# Side-chain replacements in an antibody Fv against a MORN repeat variant

The target was a MORN repeat variant from Actinomycetes.

Target sequence: MRVNIEDTDEDYNGILHEGVPYTGEVVEIGREGNLISSYHYYSGVADGPYSEWYGKDRPYKQGTIKFGLLIGVNRQWHPNGQLAMEAEYDDMGRQLYRREWDENGVLTHEHVA

Starting Fv, numbered sequentially along each chain: VH: EVTLKESGPALVKPTQTLTLTCTFSGFSLLSRRIEVGWIRQPPGKALEWLANIGRNNKKDYNPSLKNRLTISKDTSKNQVVLTMTNMDPVDTATYYCARADIGYFDVWGQGTMVTVSS VL: DIQMTQSPSSLSASVGDRVTITCLASEDISYWLAWYQQKPGKAPKLLIYAADALDSGVPSRFSGSGSGTDYTLTISSLQPEDFATYYCQQGKDDVWTFGGGTKVEIK

Here is the predicted structure of the unmutated complex.
């Protein structure tokens, strides 16, 4: 199920749709009708895949959340489309590694737990 | 459709506090990235960024004006409010509110002219 | 904060001319640059974001380029409706700044 973020509300129980903690996809739509954000929720709490874009089709962020914690491989990109960051998290949200690149693709940071 | 509209006084006396309201529709400040910003433009002069406000009450101010500015929001009313203290004739400008995405303003209000004069 | 130096401050050109406008940032802004068009008495309008991405509905004669500290807006064939003032704006960090503007006048 998909709802627009403007049709949601929020309280201490998380994201609501029609007064109820929401389970499903919440999207944000750009002026051109394209997706700029997609987050998944379970009972009002972020849970599942997420994606964000710069404008129409350039990736900005992608990854997975489990009850508010980052899990698995998470990526971010520079505005020019170059990969900027990659990190992987275990099922407890602990970072296994993190790598960062500048906008020219040069590795600038690396940490392996 | 995304819209923003500025409202507030057209005339303010020196030393008074200016309060401007931005009423918007077609988007939500529950967004993890969409914000509302304020920009001003003195007659015949360049644009000057004032402040942005986003989710979780994240607020960013122009450092040269930080002591005079306060930005706040009322998400139930789709409103953002800017106050600017100790107004002076040099603050005469058109004031815009605009929707910000990551790094840029994609939709602007029509602007409201504020004149500071005794 | 990051200062944006925009040049030229004004120019006059004929319909059909190629026009270039430059912005120089005081430090690397990593493609976090936008260009706006403003006509007299109107609010600014977004033309380009992310240095080179055209906003929807913007004519293809407009283009952006650059990297690091140096960025350029190009109008490949100037049209009568392009008479306006153009602004660049950096959005790299939490403090945003505009260039001083370039007024484009039609001869």
């Amino acid at each position: 199920m998909r709802v627009n973020i403007e049709d949601t509300d929020e309280d201490y129980n998380g994201i609501l749709h029609e007064g109820v903690p929401y389970t499903g996809e919440v999207v944000e739509i750009g002026r051109e009708g394209n997706l700029i954000s997609s987050y998944h929720y379970y009972s009002g709490v972020a849970d599942g895949p997420y994606s964000e874009w710069y404008g129409k089709d350039r990736p900005y962020k992608q990854g997975t959340i489990k009850f508010g914690l980052l899990i698995g491989v998470n990526r971010q990109w520079h505005p020019n489309g170059q990969l900027a960051m990659e990190a992987e998290y275990d099922d407890m949200g602990r970072q296994l590694y993190r790598r960062e690149w500048d906008e020219n693709g040069v590795l600038t940071h690396e940490h392996v737990a | 459709e995304v819209t923003l509209k500025e409202s507030g006084p057209a005339l303010v006396k020196p030393t008074q506090t200016l309060t401007l309201t931005c009423t918007f529709s077609g988007f939500s400040l529950l967004s993890r990235r969409i914000e509302v910003g304020w920009i001003r433009q003195p007659p015949g002069k360049a644009l000057e960024w004032l402040a942005n406000i986003g989710r979780n009450n994240k607020k960013d101010y122009n450092p040269s004006l930080k002591n005079r500015l306060t930005i706040s929001k009322d998400t139930s009313k789709n409103q953002v409010v800017l106050t600017m203290t100790n107004m002076d004739p040099v603050d005469t400008a058109t004031y815009y509110c605009a929707r910000a995405d990551i790094g840029y303003f994609d939709v602007w209000g029509q602007g409201t002219m504020v004149t500071v004069s005794s | 904060d990051i200062q944006m130096t925009q040049s030229p401050s004004s120019l006059s050109a004929s319909v059909g001319d190629r026009v270039t406008i430059t912005c120089l940032a005081s430090e690397d802004i990593s493609y976090w640059l936008a260009w706006y068009q403003q006509k007299p008495g109107k609010a600014p309008k977004l033309l380009i974001y992310a240095a080179d991405a055209l906003d929807s509905g913007v004519p293809s004669r407009f283009s952006g380029s650059g990297s690091g500290t140096d960025y350029t807006l190009t109008i490949s064939s100037l049209q009568p409706e392009d008479f306006a003032t153009y602004y660049c704006q950096q959005g790299k960090d939490d403090v945003w700044t505009f260039g001083g503007g370039t007024k484009v006048e039609i001869k």

All structures and binding effects described here were computed and would need confirming by experiment.

## 1. VH I102P

VH Ile102, in CDR-H3, lay against the target's Tyr54 and Tyr60 and was replaced by proline. The mutant ranked worse than the starting design, which remained the baseline. Proline reached Tyr60 but not Tyr54, and a backbone hydrogen bond from VL Ser56 to target Glu32 disappeared. The compact ring was probably less able than isoleucine to span this aromatic surface.

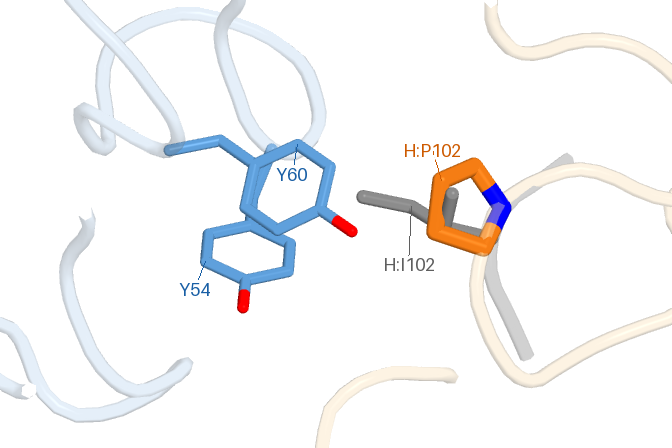
VH I102P beside target Tyr54 and Tyr60, with the old side chain in gray, the new one in orange and target residues in blue. Throughout, dashed lines are the polar contacts of just the one model drawn; the text counts only contacts that most of the models share.

## 2. VH R32Y

Tyrosine replaced VH Arg32, a CDR-H1 residue that rested on target Tyr39. Predicted affinity was lower. The tyrosine kept that contact, touched target Ile5 and Tyr41, and hydrogen-bonded to the latter, so the contacts did not explain the result. Arginine's positive charge may have suited this acidic target better.

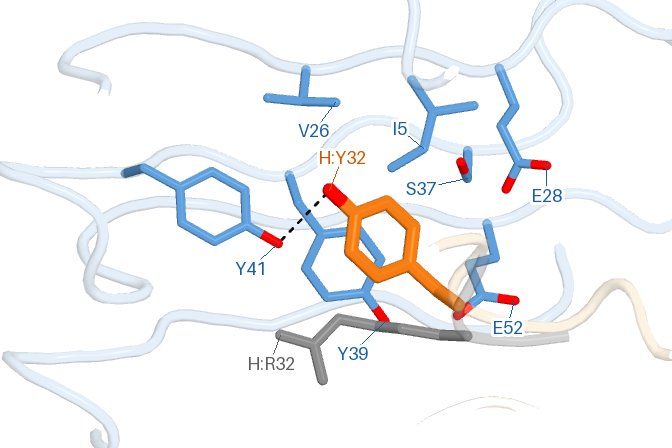
VH R32Y among target residues including Ile5, Tyr39 and Tyr41.

## 3. VL Y31Q

In CDR-L1, VL Tyr31 contacted the target's Pro79, Asn80 and Glu103. Its replacement by glutamine left the ranking about the same, and the baseline was kept. Glutamine stayed against Pro79 and Asn80 and hydrogen-bonded to Asn80, while the backbone of VL Gly68 bonded to Glu103. These gains may have offset lost packing, including that of VL Tyr49 against target Gly55.

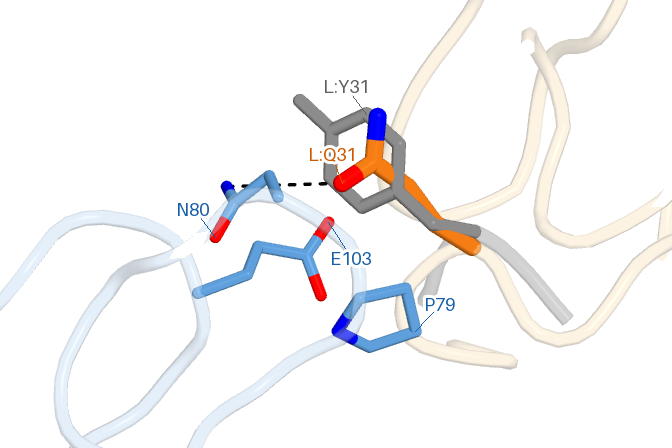
VL Y31Q with target Pro79, Asn80 and Glu103.

## 4. VL Y31K

The same VL tyrosine, lying across target Pro79, Asn80 and Glu103, was next changed to lysine. This replacement was computed to be unfavorable. Lysine only grazed those residues and formed no salt bridge with Glu103. The VL Gly68 bond appeared again, but VL Ser30 lost its hydrogen bond to Glu103 and VL Tyr49 left target Gly55. A charge near the interface without a close partner may have carried a desolvation cost.

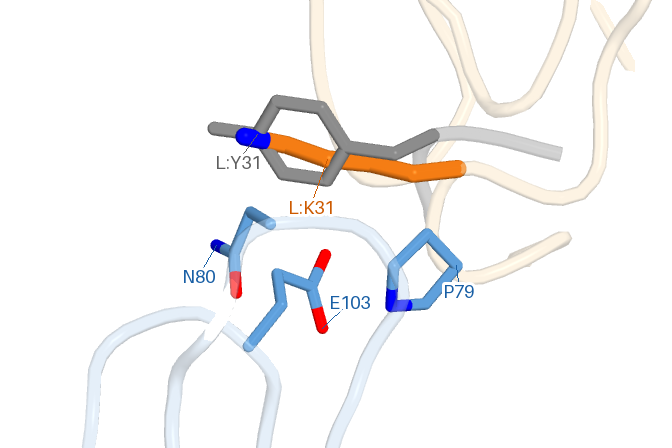
VL Y31K with target Pro79, Asn80 and Glu103.

## 5. VL W32Y

VL Trp32 in CDR-L1, which sat against target Tyr54 and Pro79, was replaced by tyrosine. The mutant ranked better and became the baseline. Tyrosine preserved the Pro79 contact and formed a hydrogen bond to Tyr54. The likely advantage was that a phenol offered both a flat face for the proline and a hydroxyl for a polar partner.

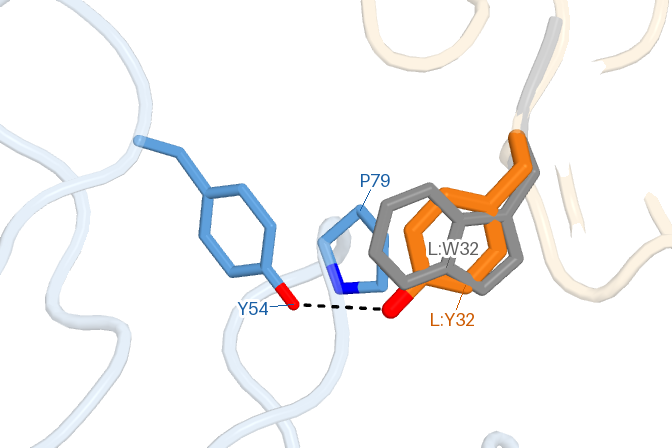
VL W32Y next to target Tyr54 and Pro79.

## 6. VH F27H

Histidine replaced VH Phe27 in CDR-H1, whose backbone hydrogen-bonded to target Glu6. The result was inferior by the score to the W32Y baseline. The bond was lost, leaving histidine in only marginal contact with Glu6. Since the bond came from the main chain, the phenyl ring probably acted indirectly, holding the loop in a suitable shape.

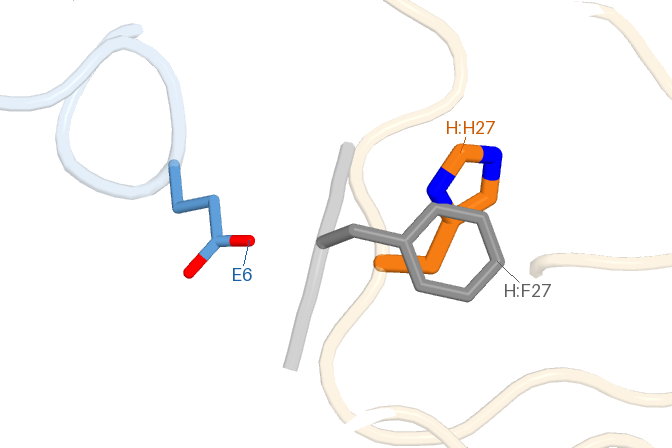
VH F27H near target Glu6.

## 7. VH D106Y

VH Asp106 in CDR-H3, in slight contact with target Arg31, was changed to tyrosine. Predicted affinity was far lower. The ring settled against Arg31, VH Val107 lost its own contact with that residue, and VH Arg99 gained a salt bridge to target Glu28. Because Arg99 lay close to the target's arginine in the baseline, the aspartate may have been needed to temper their repulsion.

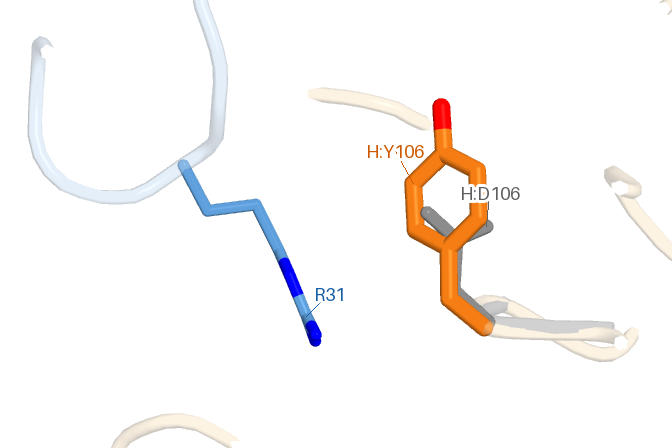
VH D106Y beside target Arg31.

## 8. VH S31L

VH Ser31 in CDR-H1 hydrogen-bonded to Glu28 on a target strand. With leucine in its place, the mutant ranked far worse. Leucine touched target Ile5 and Glu28 but could not supply the bond. Although VH Ser28 gained a backbone bond to target Glu6, VH Leu30 parted from target Ile5 and Asp9. The larger side chain probably crowded the site and displaced its neighbor.

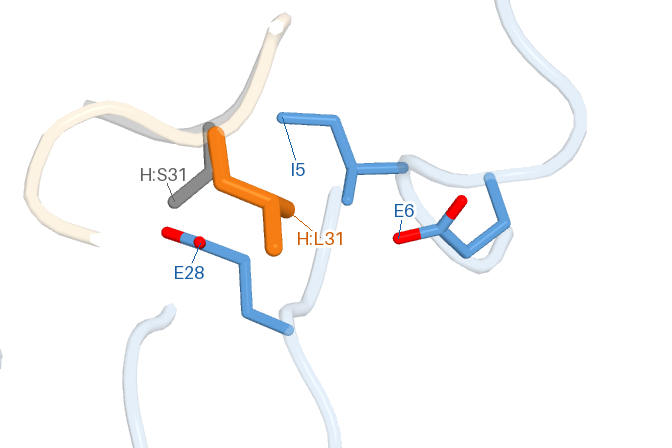
VH S31L with target Ile5, Glu6 and Glu28.

## 9. VL Y31G

Glycine replaced VL Tyr31, the CDR-L1 residue contacting target Pro79, Asn80 and Glu103. The change was computed to be favorable and joined W32Y in the baseline. Glycine itself made little contact, but VL Tyr32 now leaned on target Tyr54, and VL Ser30 exchanged its hydrogen bond to Glu103 for packing. The VL Gly68 bond also formed, though it had done so with glutamine and lysine and could not alone explain the gain. Removing the side chain may have let the loop settle more closely.

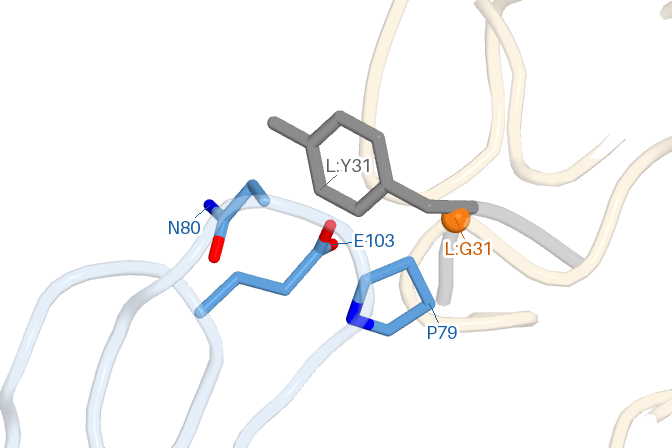
VL Y31G with target Pro79, Asn80 and Glu103.

## 10. VH D106K

In the new baseline, VH Asp106 lay against target Arg31 and bonded to it through the backbone. Replacement by lysine was computed to be strongly unfavorable. The complex could not be modelled reliably, so no new contacts could be assigned. Together with the tyrosine result, this suggested a need for negative charge near Arg31.

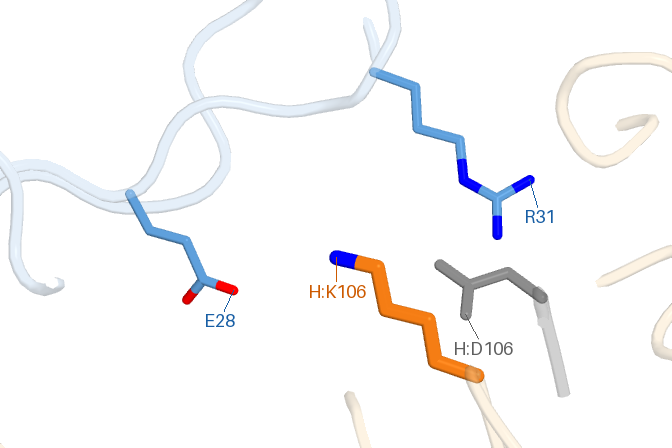
VH D106K with target Glu28 and Arg31.

## 11. VH F27Y

VH Phe27, with its backbone bond to target Glu6, was changed to tyrosine. This mutant ranked worse. The Glu6 bond was lost, as were the salt bridge from VH Arg55 to target Glu10 and the bond from VH Asp106 to target Arg31. A new backbone bond from VH Arg32 to target Glu28 apparently did not compensate. Even an added hydroxyl seemed enough to shift the loop.

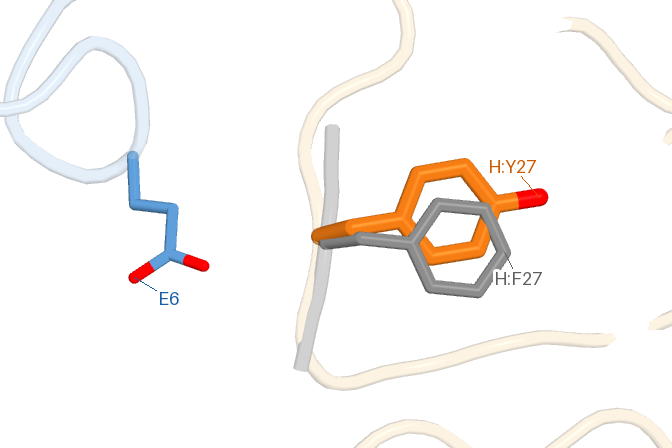
VH F27Y near target Glu6.

## 12. VH Y104R

Arginine replaced VH Tyr104, a CDR-H3 residue that only brushed target Tyr54. Predicted affinity was higher, and the replacement was carried forward with VL W32Y and Y31G. Arginine hydrogen-bonded to the backbone of Tyr54, and VL Ala53 came into contact with target Arg58. The long, flexible donor probably reached a carbonyl that tyrosine could not, and its charge may have suited the acidic target.

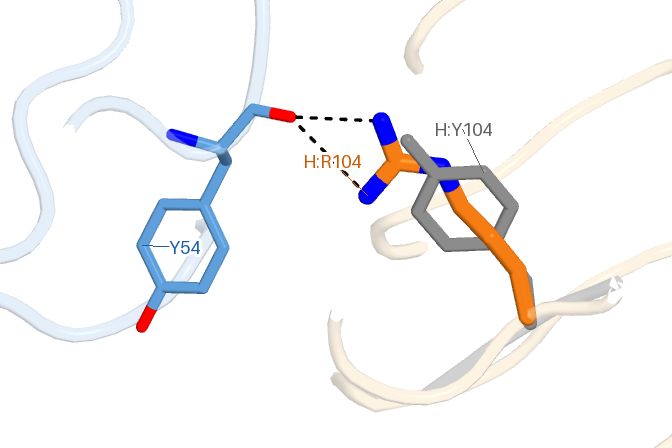
VH Y104R beside target Tyr54.

## 13. VH F27A

VH Phe27, still bonded through its backbone to target Glu6, was replaced by alanine. By the score, the mutant was far inferior to the baseline. VH Arg32 again gained a bond to target Glu28, but the Glu6 bond vanished and VH Leu30 lost contact with target Ile5, Asp9 and Glu10. The heavier penalty than with histidine or tyrosine suggested that an aromatic ring supported CDR-H1, with phenylalanine fitting best.

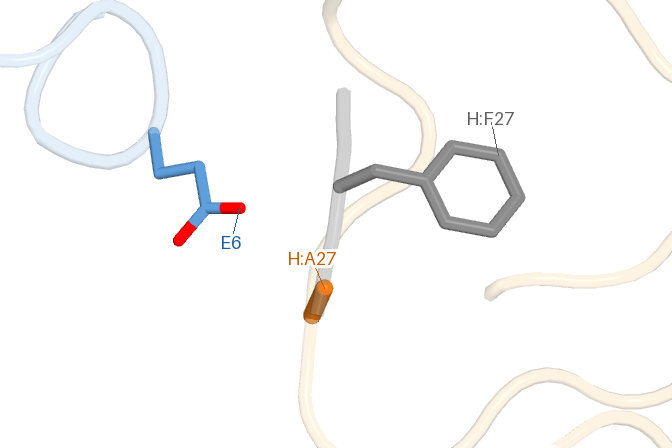
VH F27A near target Glu6.

## 14. VL S56Y

VL Ser56 in CDR-L2 touched target Glu32 and was changed to tyrosine. Predicted affinity was essentially unchanged, so serine stayed. The ring kept the Glu32 contact and extended to target Arg31. Extra contact with these flexible, charged loop residues apparently added little.

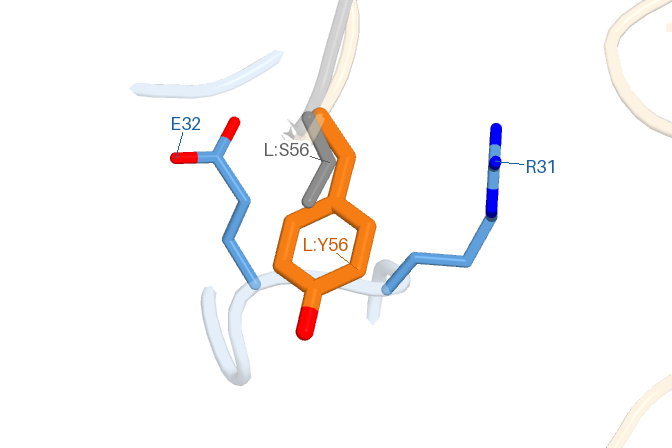
VL S56Y with target Arg31 and Glu32.

## 15. VH S31H

Histidine replaced VH Ser31, the hydrogen-bond partner of target Glu28. The mutant ranked far worse and was not retained. Histidine bonded to both Glu28 and target Glu6 and touched target Ile5, while VH Ser28 gained bonds to Glu6 and VH Asp106 formed a salt bridge with target Arg31. However, VH Leu30 lost its contacts with target Ile5, Asp9 and Glu10. As with leucine, bulk probably dislodged Leu30, at a cost the new polar interactions did not repay.

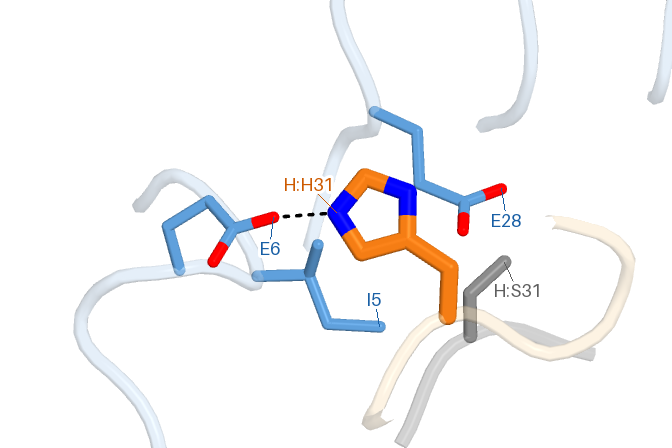
VH S31H with target Ile5, Glu6 and Glu28.

## The resulting design and the target's preferences

The best design combined VL Y31G, VL W32Y and VH Y104R, and ranked far better than the start.

Its sequence: VH: EVTLKESGPALVKPTQTLTLTCTFSGFSLLSRRIEVGWIRQPPGKALEWLANIGRNNKKDYNPSLKNRLTISKDTSKNQVVLTMTNMDPVDTATYYCARADIGRFDVWGQGTMVTVSS VL: DIQMTQSPSSLSASVGDRVTITCLASEDISGYLAWYQQKPGKAPKLLIYAADALDSGVPSRFSGSGSGTDYTLTISSLQPEDFATYYCQQGKDDVWTFGGGTKVEIK

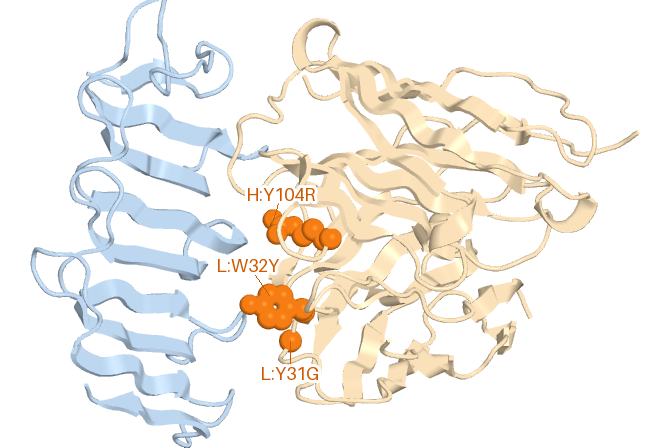
The whole final complex, with the target in pale blue, the binder in pale orange and side chains that differ from the start as orange spheres.

Around target Tyr54, Tyr60 and Pro79, the predictions favored nonpolar packing combined with well-placed hydrogen bonds: a branched aliphatic isoleucine at VH 102, a long donor such as arginine at VH 104, and tyrosine at VL 32, with glycine beside it at VL 31.

Along the target's N-terminal loop and nearby strands, they favored preserving CDR-H1, with phenylalanine at VH 27, Leu30 seated on the target, a small hydroxyl side chain at VH 31 and arginine at VH 32. Near target Arg31, aspartate at VH 106 was strongly preferred to tyrosine or lysine. The modelled interface also held salt bridges that no replacement tested directly, from VH Arg33 and Arg55 to target Glu52 and Glu10, and from VL Asp52 and Asp55 to target Arg58 and Arg31, respectively.

The predictions weighed most heavily against enlarging VH 31, removing the ring at VH 27 and giving up the acid at VH 106. Additional contacts alone were a poor guide to predicted affinity, especially when a new side chain gained them at a neighbor's expense.